The binder covers a patch of β-strands and neighbouring loops on insulin-like growth factor-binding protein 7 from Percomorphaceae, where nonpolar side chains lie among polar ones and exposed backbone. The structures and binding effects described here are model predictions, not experimental findings.

Target sequence, possibly a single domain of the protein: LNSVCLPPAPVIVTPPGQVYNVSGSQVYLSCEAVGVPTPVLTWRKVLGGKRKAALLPGDRDNLAIQTRGGPEKHQVTGWVLISPLTEEEDGSYECHAFNSKGEASAIGEIHLVESIDEIKTGLKEDEL

Starting minibinder, 63 residues: GFSPAEQAALRRFLREMALQMRVAERFAAAGQLDEILPPGVTPEGDFEIQFELFLRRIEARRQ

Modelled complex:
Amino acid sequence: LNSVCLPPAPVIVTPPGQVYNVSGSQVYLSCEAVGVPTPVLTWRKVLGGKRKAALLPGDRDNLAIQTRGGPEKHQVTGWVLISPLTEEEDGSYECHAFNSKGEASAIGEIHLVESIDEIKTGLKEDEL
Amino acid sequence: GFSPAEQAALRRFLREMALQMRVAERFAAAGQLDEILPPGVTPEGDFEIQFELFLRRIEARRQ
Repeated sequence: LNSVCLPPAPVIVTPPGQVYNVSGSQVYLSCEAVGVPTPVLTWRKVLGGKRKAALLPGDRDNLAIQTRGGPEKHQVTGWVLISPLTEEEDGSYECHAFNSKGEASAIGEIHLVESIDEIKTGLKEDEL
Repeated sequence: GFSPAEQAALRRFLREMALQMRVAERFAAAGQLDEILPPGVTPEGDFEIQFELFLRRIEARRQ
């Protein structure tokens, strides 16, 4: 058979993970969801505590959203693309998939570090 | 032509695509384009693909 029974409510089949890199680098998160009908996928950055999350891409010149999954009936993939990575992009990102039958979400993380091989601390502060 | 609402959607699409292309070119300059685009797809080629999809969404909404 070409396909298994796909869920009506969205399911995130490839959640975003955790990525680590240094200031000035290129990073991305990706997220893949399935559902019938094909879900709409959006991204938000979690802002301070539990109070707010900002819908991406926002106004930053270094952050873009890419989405693939055409009029196919079953699958959508989204990316948050960042270049160059700065302190402002450090943090948690929510992938949210939605259709008329439900929703699903998953959290990914971008960690700004001083060195890929070094202790992961807030040493970006030395550049402030 | 496009209705006023469709024109606004087009302007938003174009602004977002310009940003995507600029960011993708930075990935390319770092030798990392293949991490974010299928093999052989340039940022310009990806724009053409996404524009076609945008047009299909417009047409689908014109019941």

The binder's first helix sets Leu19, Gln20, Val23, Arg26 and Phe27 against the surface around target Ala64, Leu81 and Ser83. Its second helix meets target Tyr28, and the following loop reaches target Arg68. Every swap is made in the binder, on the best design so far, called the parent.

Swapping arginine 22 to leucine, alanine 30 to leucine and proline 38 to arginine makes predicted binding far weaker. The first two, in helix 1, have little contact in the parent, while Pro38 rests on target Arg68. An arginine there might repel it, but the model cannot place this design reliably.

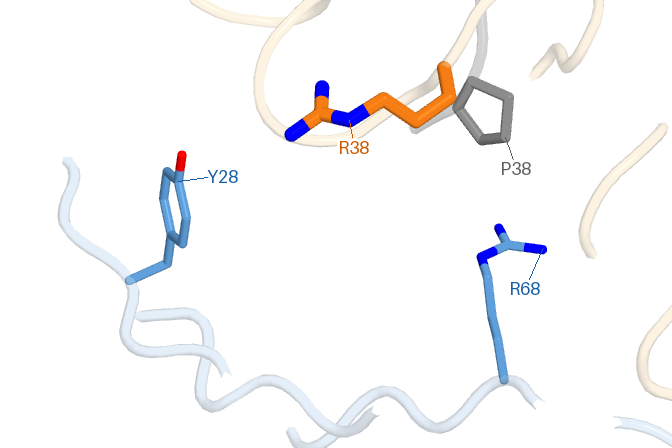
Proline 38 to arginine, overlaid on the parent's pose near target Tyr28 and Arg68, with the old side chain gray, the new one orange and target residues blue. Dashes in these pictures mark polar contacts in a single prediction; the text counts only contacts that most of the models share.

Glutamine 20 to leucine is predicted to be advantageous. This helix 1 position gives up a hydrogen bond to the backbone of target Ile65, keeps target Gln66 and adds target Ala64. Nonpolar packing on the strand seems worth more than the lost bond. This design becomes the parent.

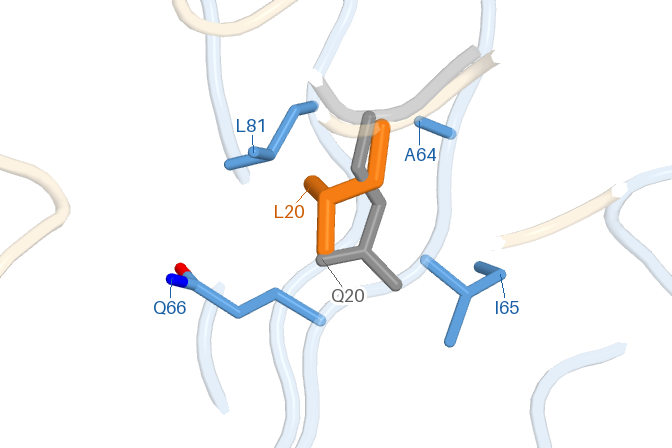
Glutamine 20 to leucine beside target Ala64, Ile65 and Gln66.

With arginine 26 to lysine, leucine 37 to asparagine and glutamine 50 to tryptophan, the design is predicted to bind much worse. In the parent, Arg26 hydrogen-bonds to the target backbone at Asp61 and Ser83, and Gln50 in helix 3 does so at Thr67, while loop residue Leu37 is peripheral. Those bonds may be lost, though no dependable pose shows it.

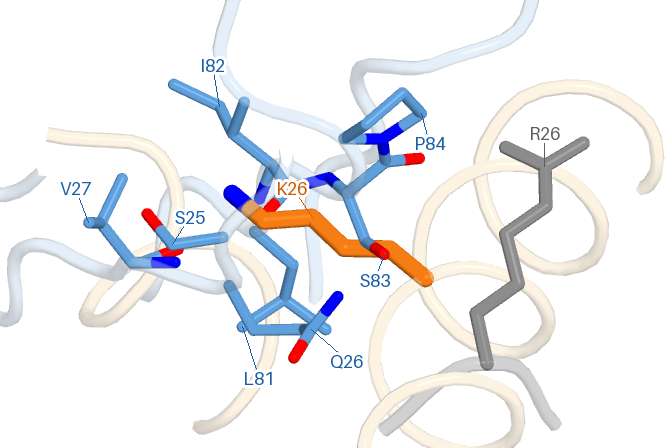
Arginine 26 to lysine, overlaid on the parent's pose near target Ser83 and Pro84.

Leucine 20 to tryptophan with valine 23 to isoleucine is inferior by the score. Trp20 trades target Ala64 for Leu81, and Ile23 adds target Leu63. Binder Ile36 gains a backbone hydrogen bond to target Arg68, but binder Phe27 leaves target Ile82 and binder Arg56 loses its salt bridge to target Glu72. The extra bulk may change how this binder sits.

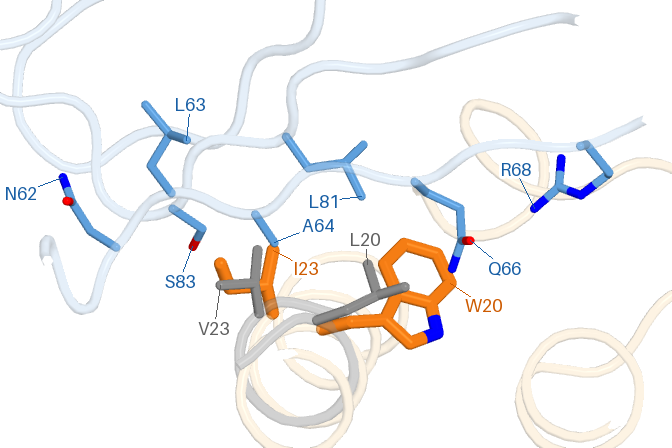
Leucine 20 to tryptophan and valine 23 to isoleucine among target Leu63, Ala64, Gln66 and Leu81.

Changing glutamate 16 to arginine and arginine 26 to glutamine weakens predicted binding. Position 16, in helix 1, stays against target Pro57. The shorter Gln26 bonds to target Ser83 but no longer to Asp61, whose backbone binder Arg22 picks up. Binder Val23 and Phe27 also shed some contacts, so Arg26 may help seat the helix.

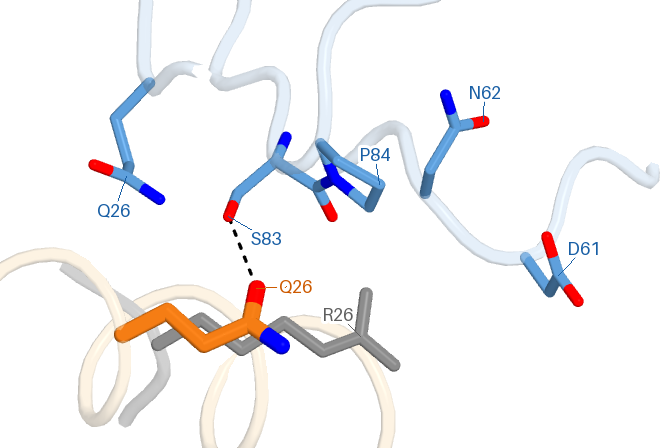
Arginine 26 to glutamine with target Asp61, Asn62 and Ser83.

Phenylalanine 27 to aspartate is predicted to be severely damaging. The parent's ring lies against target Gln26, Leu81, Ile82 and Ser83, and without it no convincing complex emerges. A small, charged side chain probably cannot cover this partly nonpolar surface and is costly to bury.

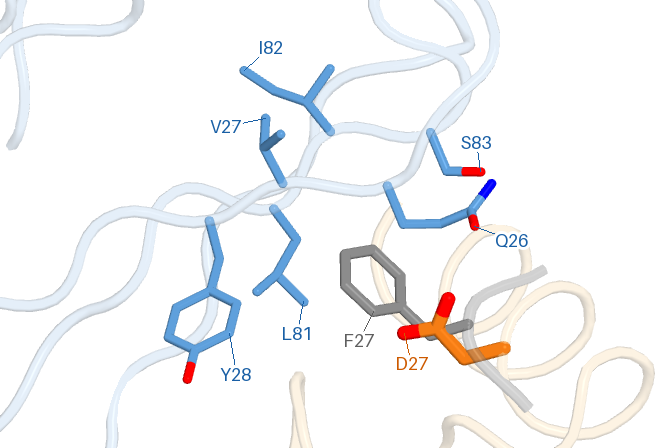
Phenylalanine 27 to aspartate, overlaid on the parent's pose at target Gln26, Leu81, Ile82 and Ser83.

A design with valine 23 to isoleucine and glutamate 35 to lysine is less likely to bind, by the model. Ile23 again adds target Leu63, and position 35 in helix 2 stays on target Tyr28. However, binder Ile36 leaves that tyrosine, and binder Arg56 again parts from target Glu72. Either the bulk or the charge reversal could be responsible.

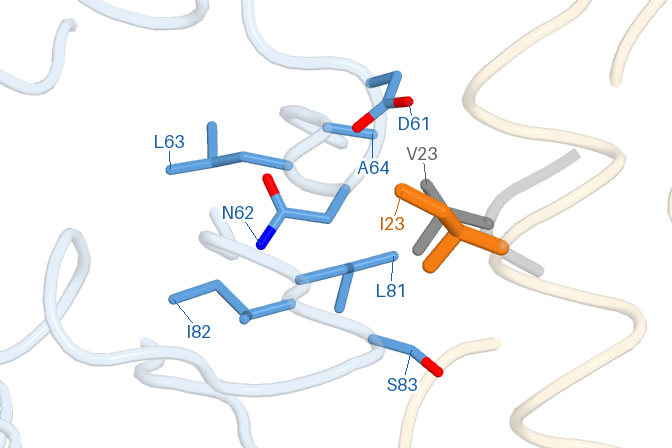
Valine 23 to isoleucine near target Asn62, Leu63, Ala64 and Leu81.

Leucine 19 to phenylalanine, phenylalanine 27 to lysine and glutamine 32 to aspartate together give far weaker predicted binding. The parent's Leu19 contacts target Asp61, Leu63 and Ala64, while its Gln32, in helix 2, only grazes target Gln26. The new placement is uncertain, but another charge in place of the Phe27 ring is a plausible cause.

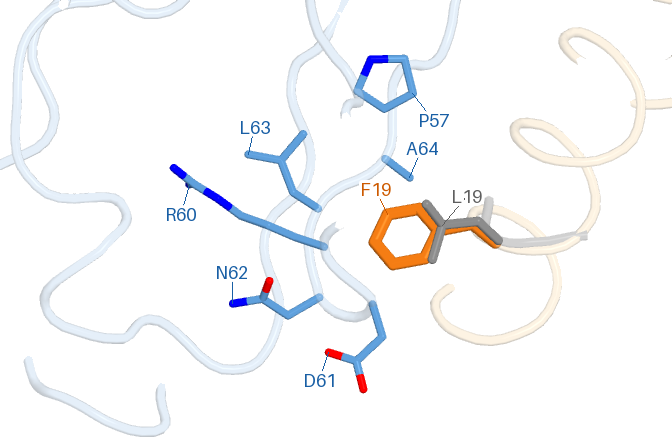
Leucine 19 to phenylalanine, overlaid on the parent's pose near target Asp61, Leu63 and Ala64.

The combination of leucine 20 to methionine, glutamine 32 to aspartate and isoleucine 49 to valine is greatly inferior by the score. Of these binder residues, only Leu20 has substantial contact in the parent, as Ile49 in helix 3 just brushes target Arg68. No reliable pose results, and the old contacts do not explain so large a drop.

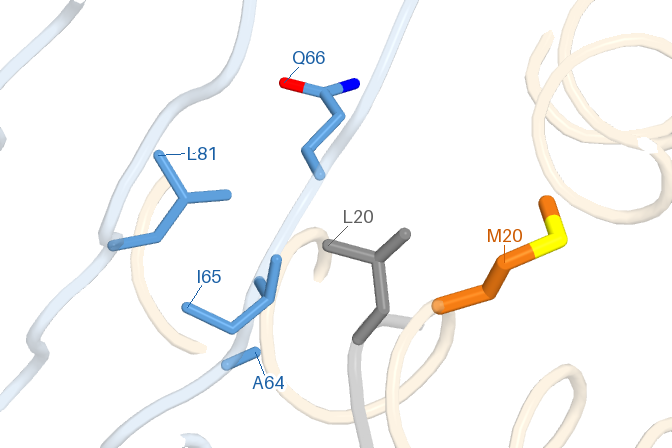
Leucine 20 to methionine, overlaid on the parent's pose at target Ala64 and Gln66.

After swaps of glutamate 16 to leucine, isoleucine 36 to valine and leucine 53 to isoleucine, the design is predicted to bind far worse. The parent's Glu16 meets target Pro57, its Ile36 spans target Tyr28 and Leu81, and its Leu53 in helix 3 is marginal. Valine may be too short for that span, but the complex is too uncertain to tell.

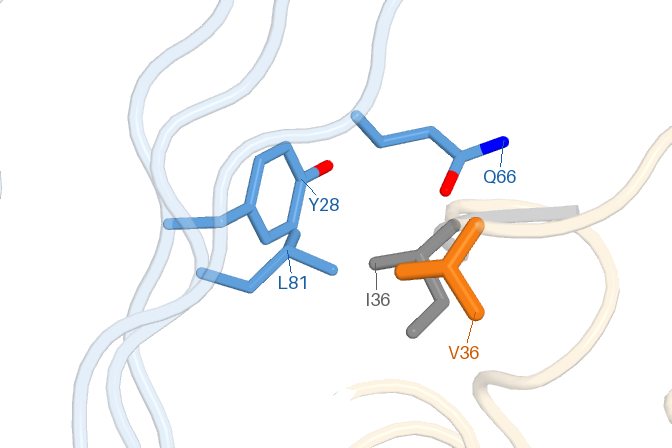
Isoleucine 36 to valine with target Tyr28, Gln66 and Leu81.

Isoleucine 36 to phenylalanine is predicted to be damaging. The ring keeps target Tyr28 and Leu81 and also reaches Trp79, so lost contact is not the explanation. Isoleucine's shape may simply fit better.

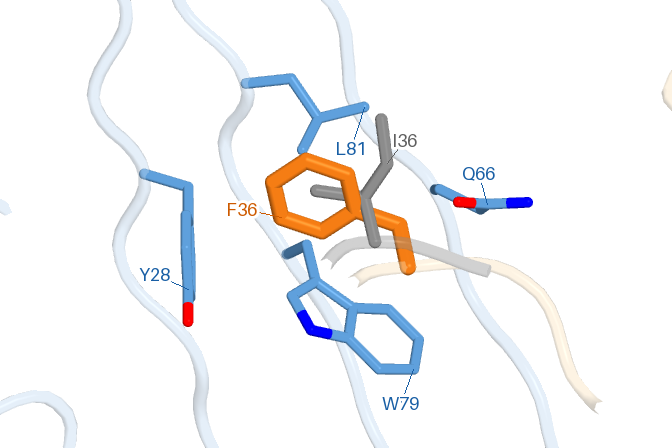
Isoleucine 36 to phenylalanine beside target Tyr28, Trp79 and Leu81.

Phenylalanine 27 to lysine, proline 38 to aspartate and glutamine 50 to tyrosine leave the design much less likely to bind, by the model. No trustworthy pose is found. Aspartate could in principle pair with target Arg68, but losing the Phe27 ring, the loop's rigid proline or the Gln50 hydrogen bond may outweigh that.

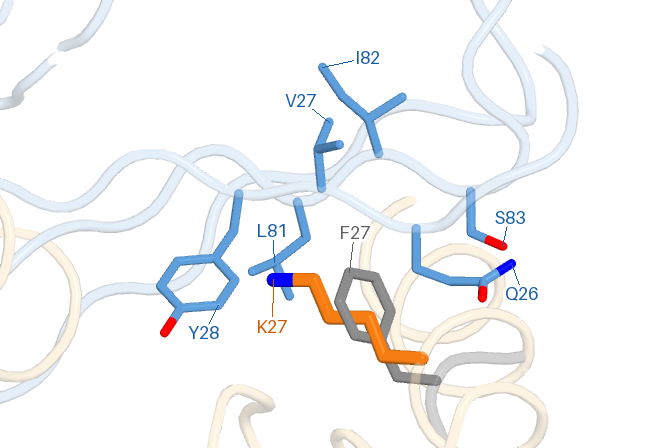
Phenylalanine 27 to lysine, overlaid on the parent's pose near target Gln26, Leu81 and Ser83.

With phenylalanine 27 to valine, glutamate 35 to isoleucine and proline 38 to tryptophan, predicted binding is far weaker. The swaps replace side chains resting on target Leu81, Tyr28 and Arg68, respectively, and leave the placement unresolved. Hydrophobicity alone appears insufficient across these sites.

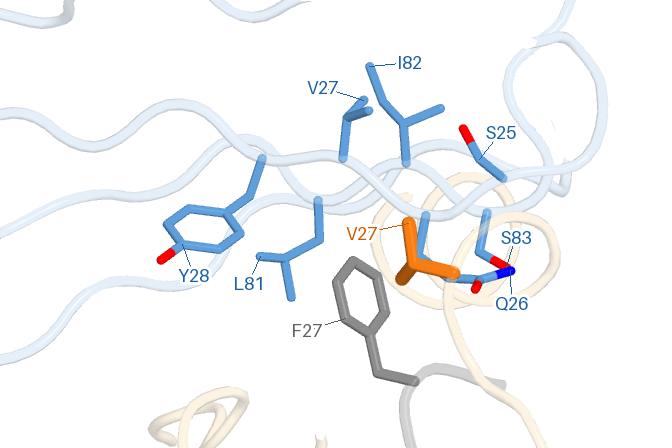
Phenylalanine 27 to valine, overlaid on the parent's pose near target Gln26, Tyr28 and Leu81.

Swapping leucine 19 to tyrosine, valine 23 to serine and isoleucine 49 to glutamine is predicted to be highly damaging. The parent's Val23 covers target Asn62, Ala64 and Leu81. Serine may leave that patch poorly filled and tyrosine may crowd its edge, although there is no credible pose to check.

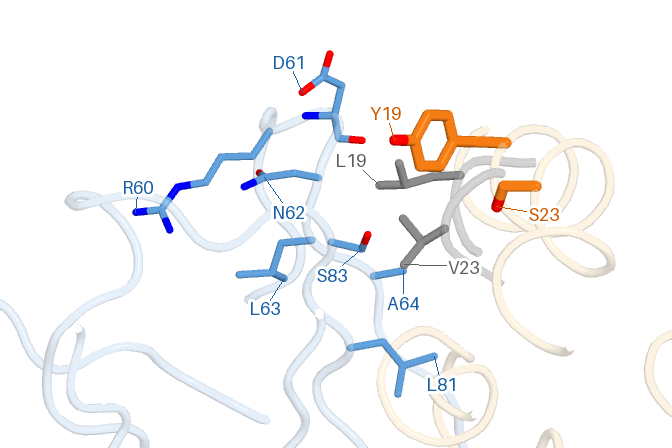
Leucine 19 to tyrosine and valine 23 to serine, overlaid on the parent's pose at target Asp61, Ala64 and Leu81.

The design with valine 23 to isoleucine and phenylalanine 27 to asparagine is predicted to bind much worse. Asn27 abandons the ring's contacts and hydrogen-bonds to target Tyr28. The binder shifts, taking its Leu20 and Ile23 off target Ala64, which fits the idea that Phe27 holds helix 1 in register.

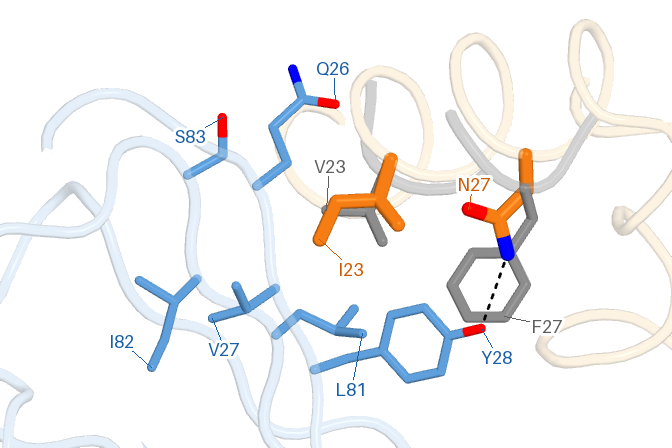
Valine 23 to isoleucine and phenylalanine 27 to asparagine near target Gln26, Tyr28 and Leu81, with the parent overlaid on the new pose.

Aspartate 46 to tyrosine with glutamine 50 to histidine makes predicted binding stronger. Both sit in helix 3. Position 46 exchanges a salt bridge with target Arg68 for packing against target Gln66 and a hydrogen bond to the backbone of Thr67. His50 keeps its own bond to that backbone and also leans on the threonine. Closer coverage of the strand may repay the lost charge pair. Both swaps pass into the new parent.

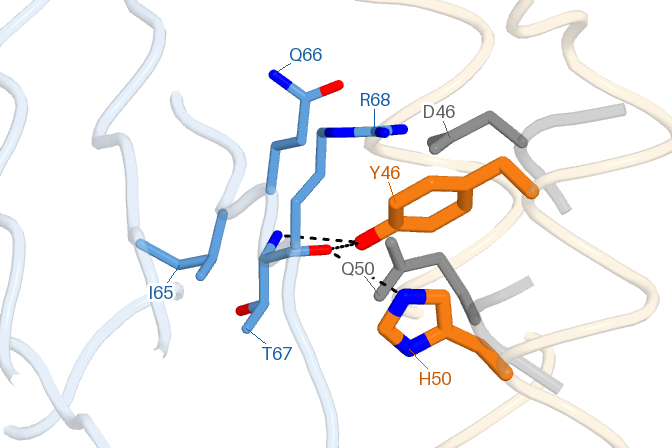
Aspartate 46 to tyrosine and glutamine 50 to histidine along target Gln66, Thr67 and Arg68.

Leucine 19 to alanine, leucine 20 to tryptophan and valine 23 to isoleucine yield a design that is superior by the score. Ala19 withdraws almost entirely from the target. Trp20 keeps target Ala64 and Gln66 and hydrogen-bonds to the latter, Ile23 retains valine's contacts, and binder Phe27 gains target Tyr28. The same tryptophan and isoleucine were unfavorable earlier, so the smaller residue at 19, the altered helix 3, or both may accommodate them. All three swaps are kept.

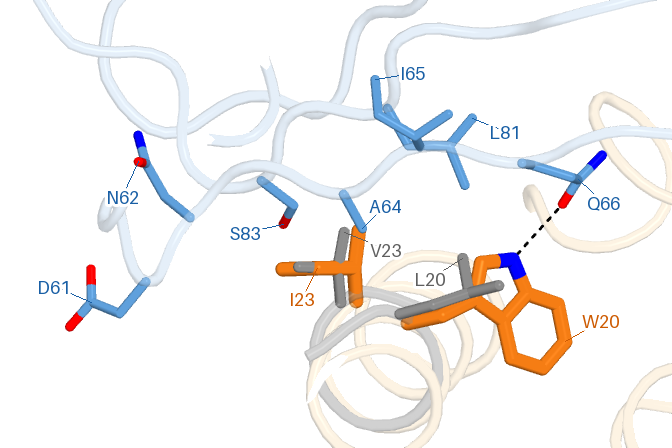
Leucine 20 to tryptophan and valine 23 to isoleucine with target Asn62, Ala64, Gln66 and Leu81.

This design is the best overall and is predicted to bind far better than the start, with a confidently modelled interface: GFSPAEQAALRRFLREMAAWMRIAERFAAAGQLDEILPPGVTPEGYFEIHFELFLRRIEARRQ

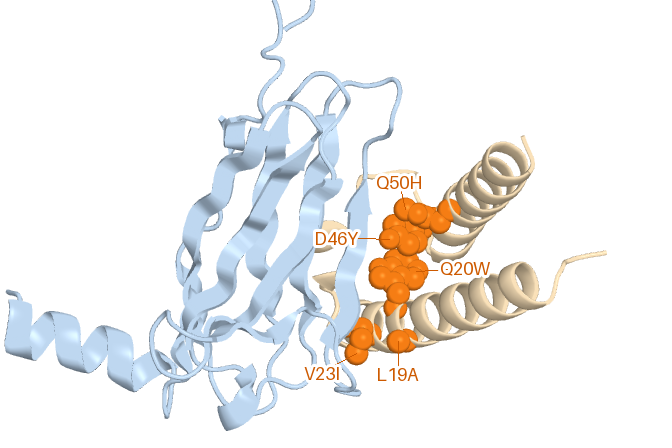
The whole final complex, with the target pale blue, the binder pale orange and side chains that differ from the start as orange spheres.

The predictions favor a binder that covers target Ala64, Leu81 and Tyr28 with well-fitted nonpolar side chains. Single swaps support phenylalanine at binder position 27, isoleucine over phenylalanine at 36, and leucine over glutamine at 20. The larger Trp20 and Ile23 are favored only alongside Ala19, Tyr46 and His50.

Around this core, the favored design hydrogen-bonds to the target backbone, using binder Arg26 at target Ser83 and binder Tyr46 and His50 at target Thr67. It also keeps binder Glu35 and Pro38, though the evidence for all these rim positions comes from combined swaps. The predictions argue against small, polar or charged replacements for Phe27, and against adding bulk merely to touch more of the target.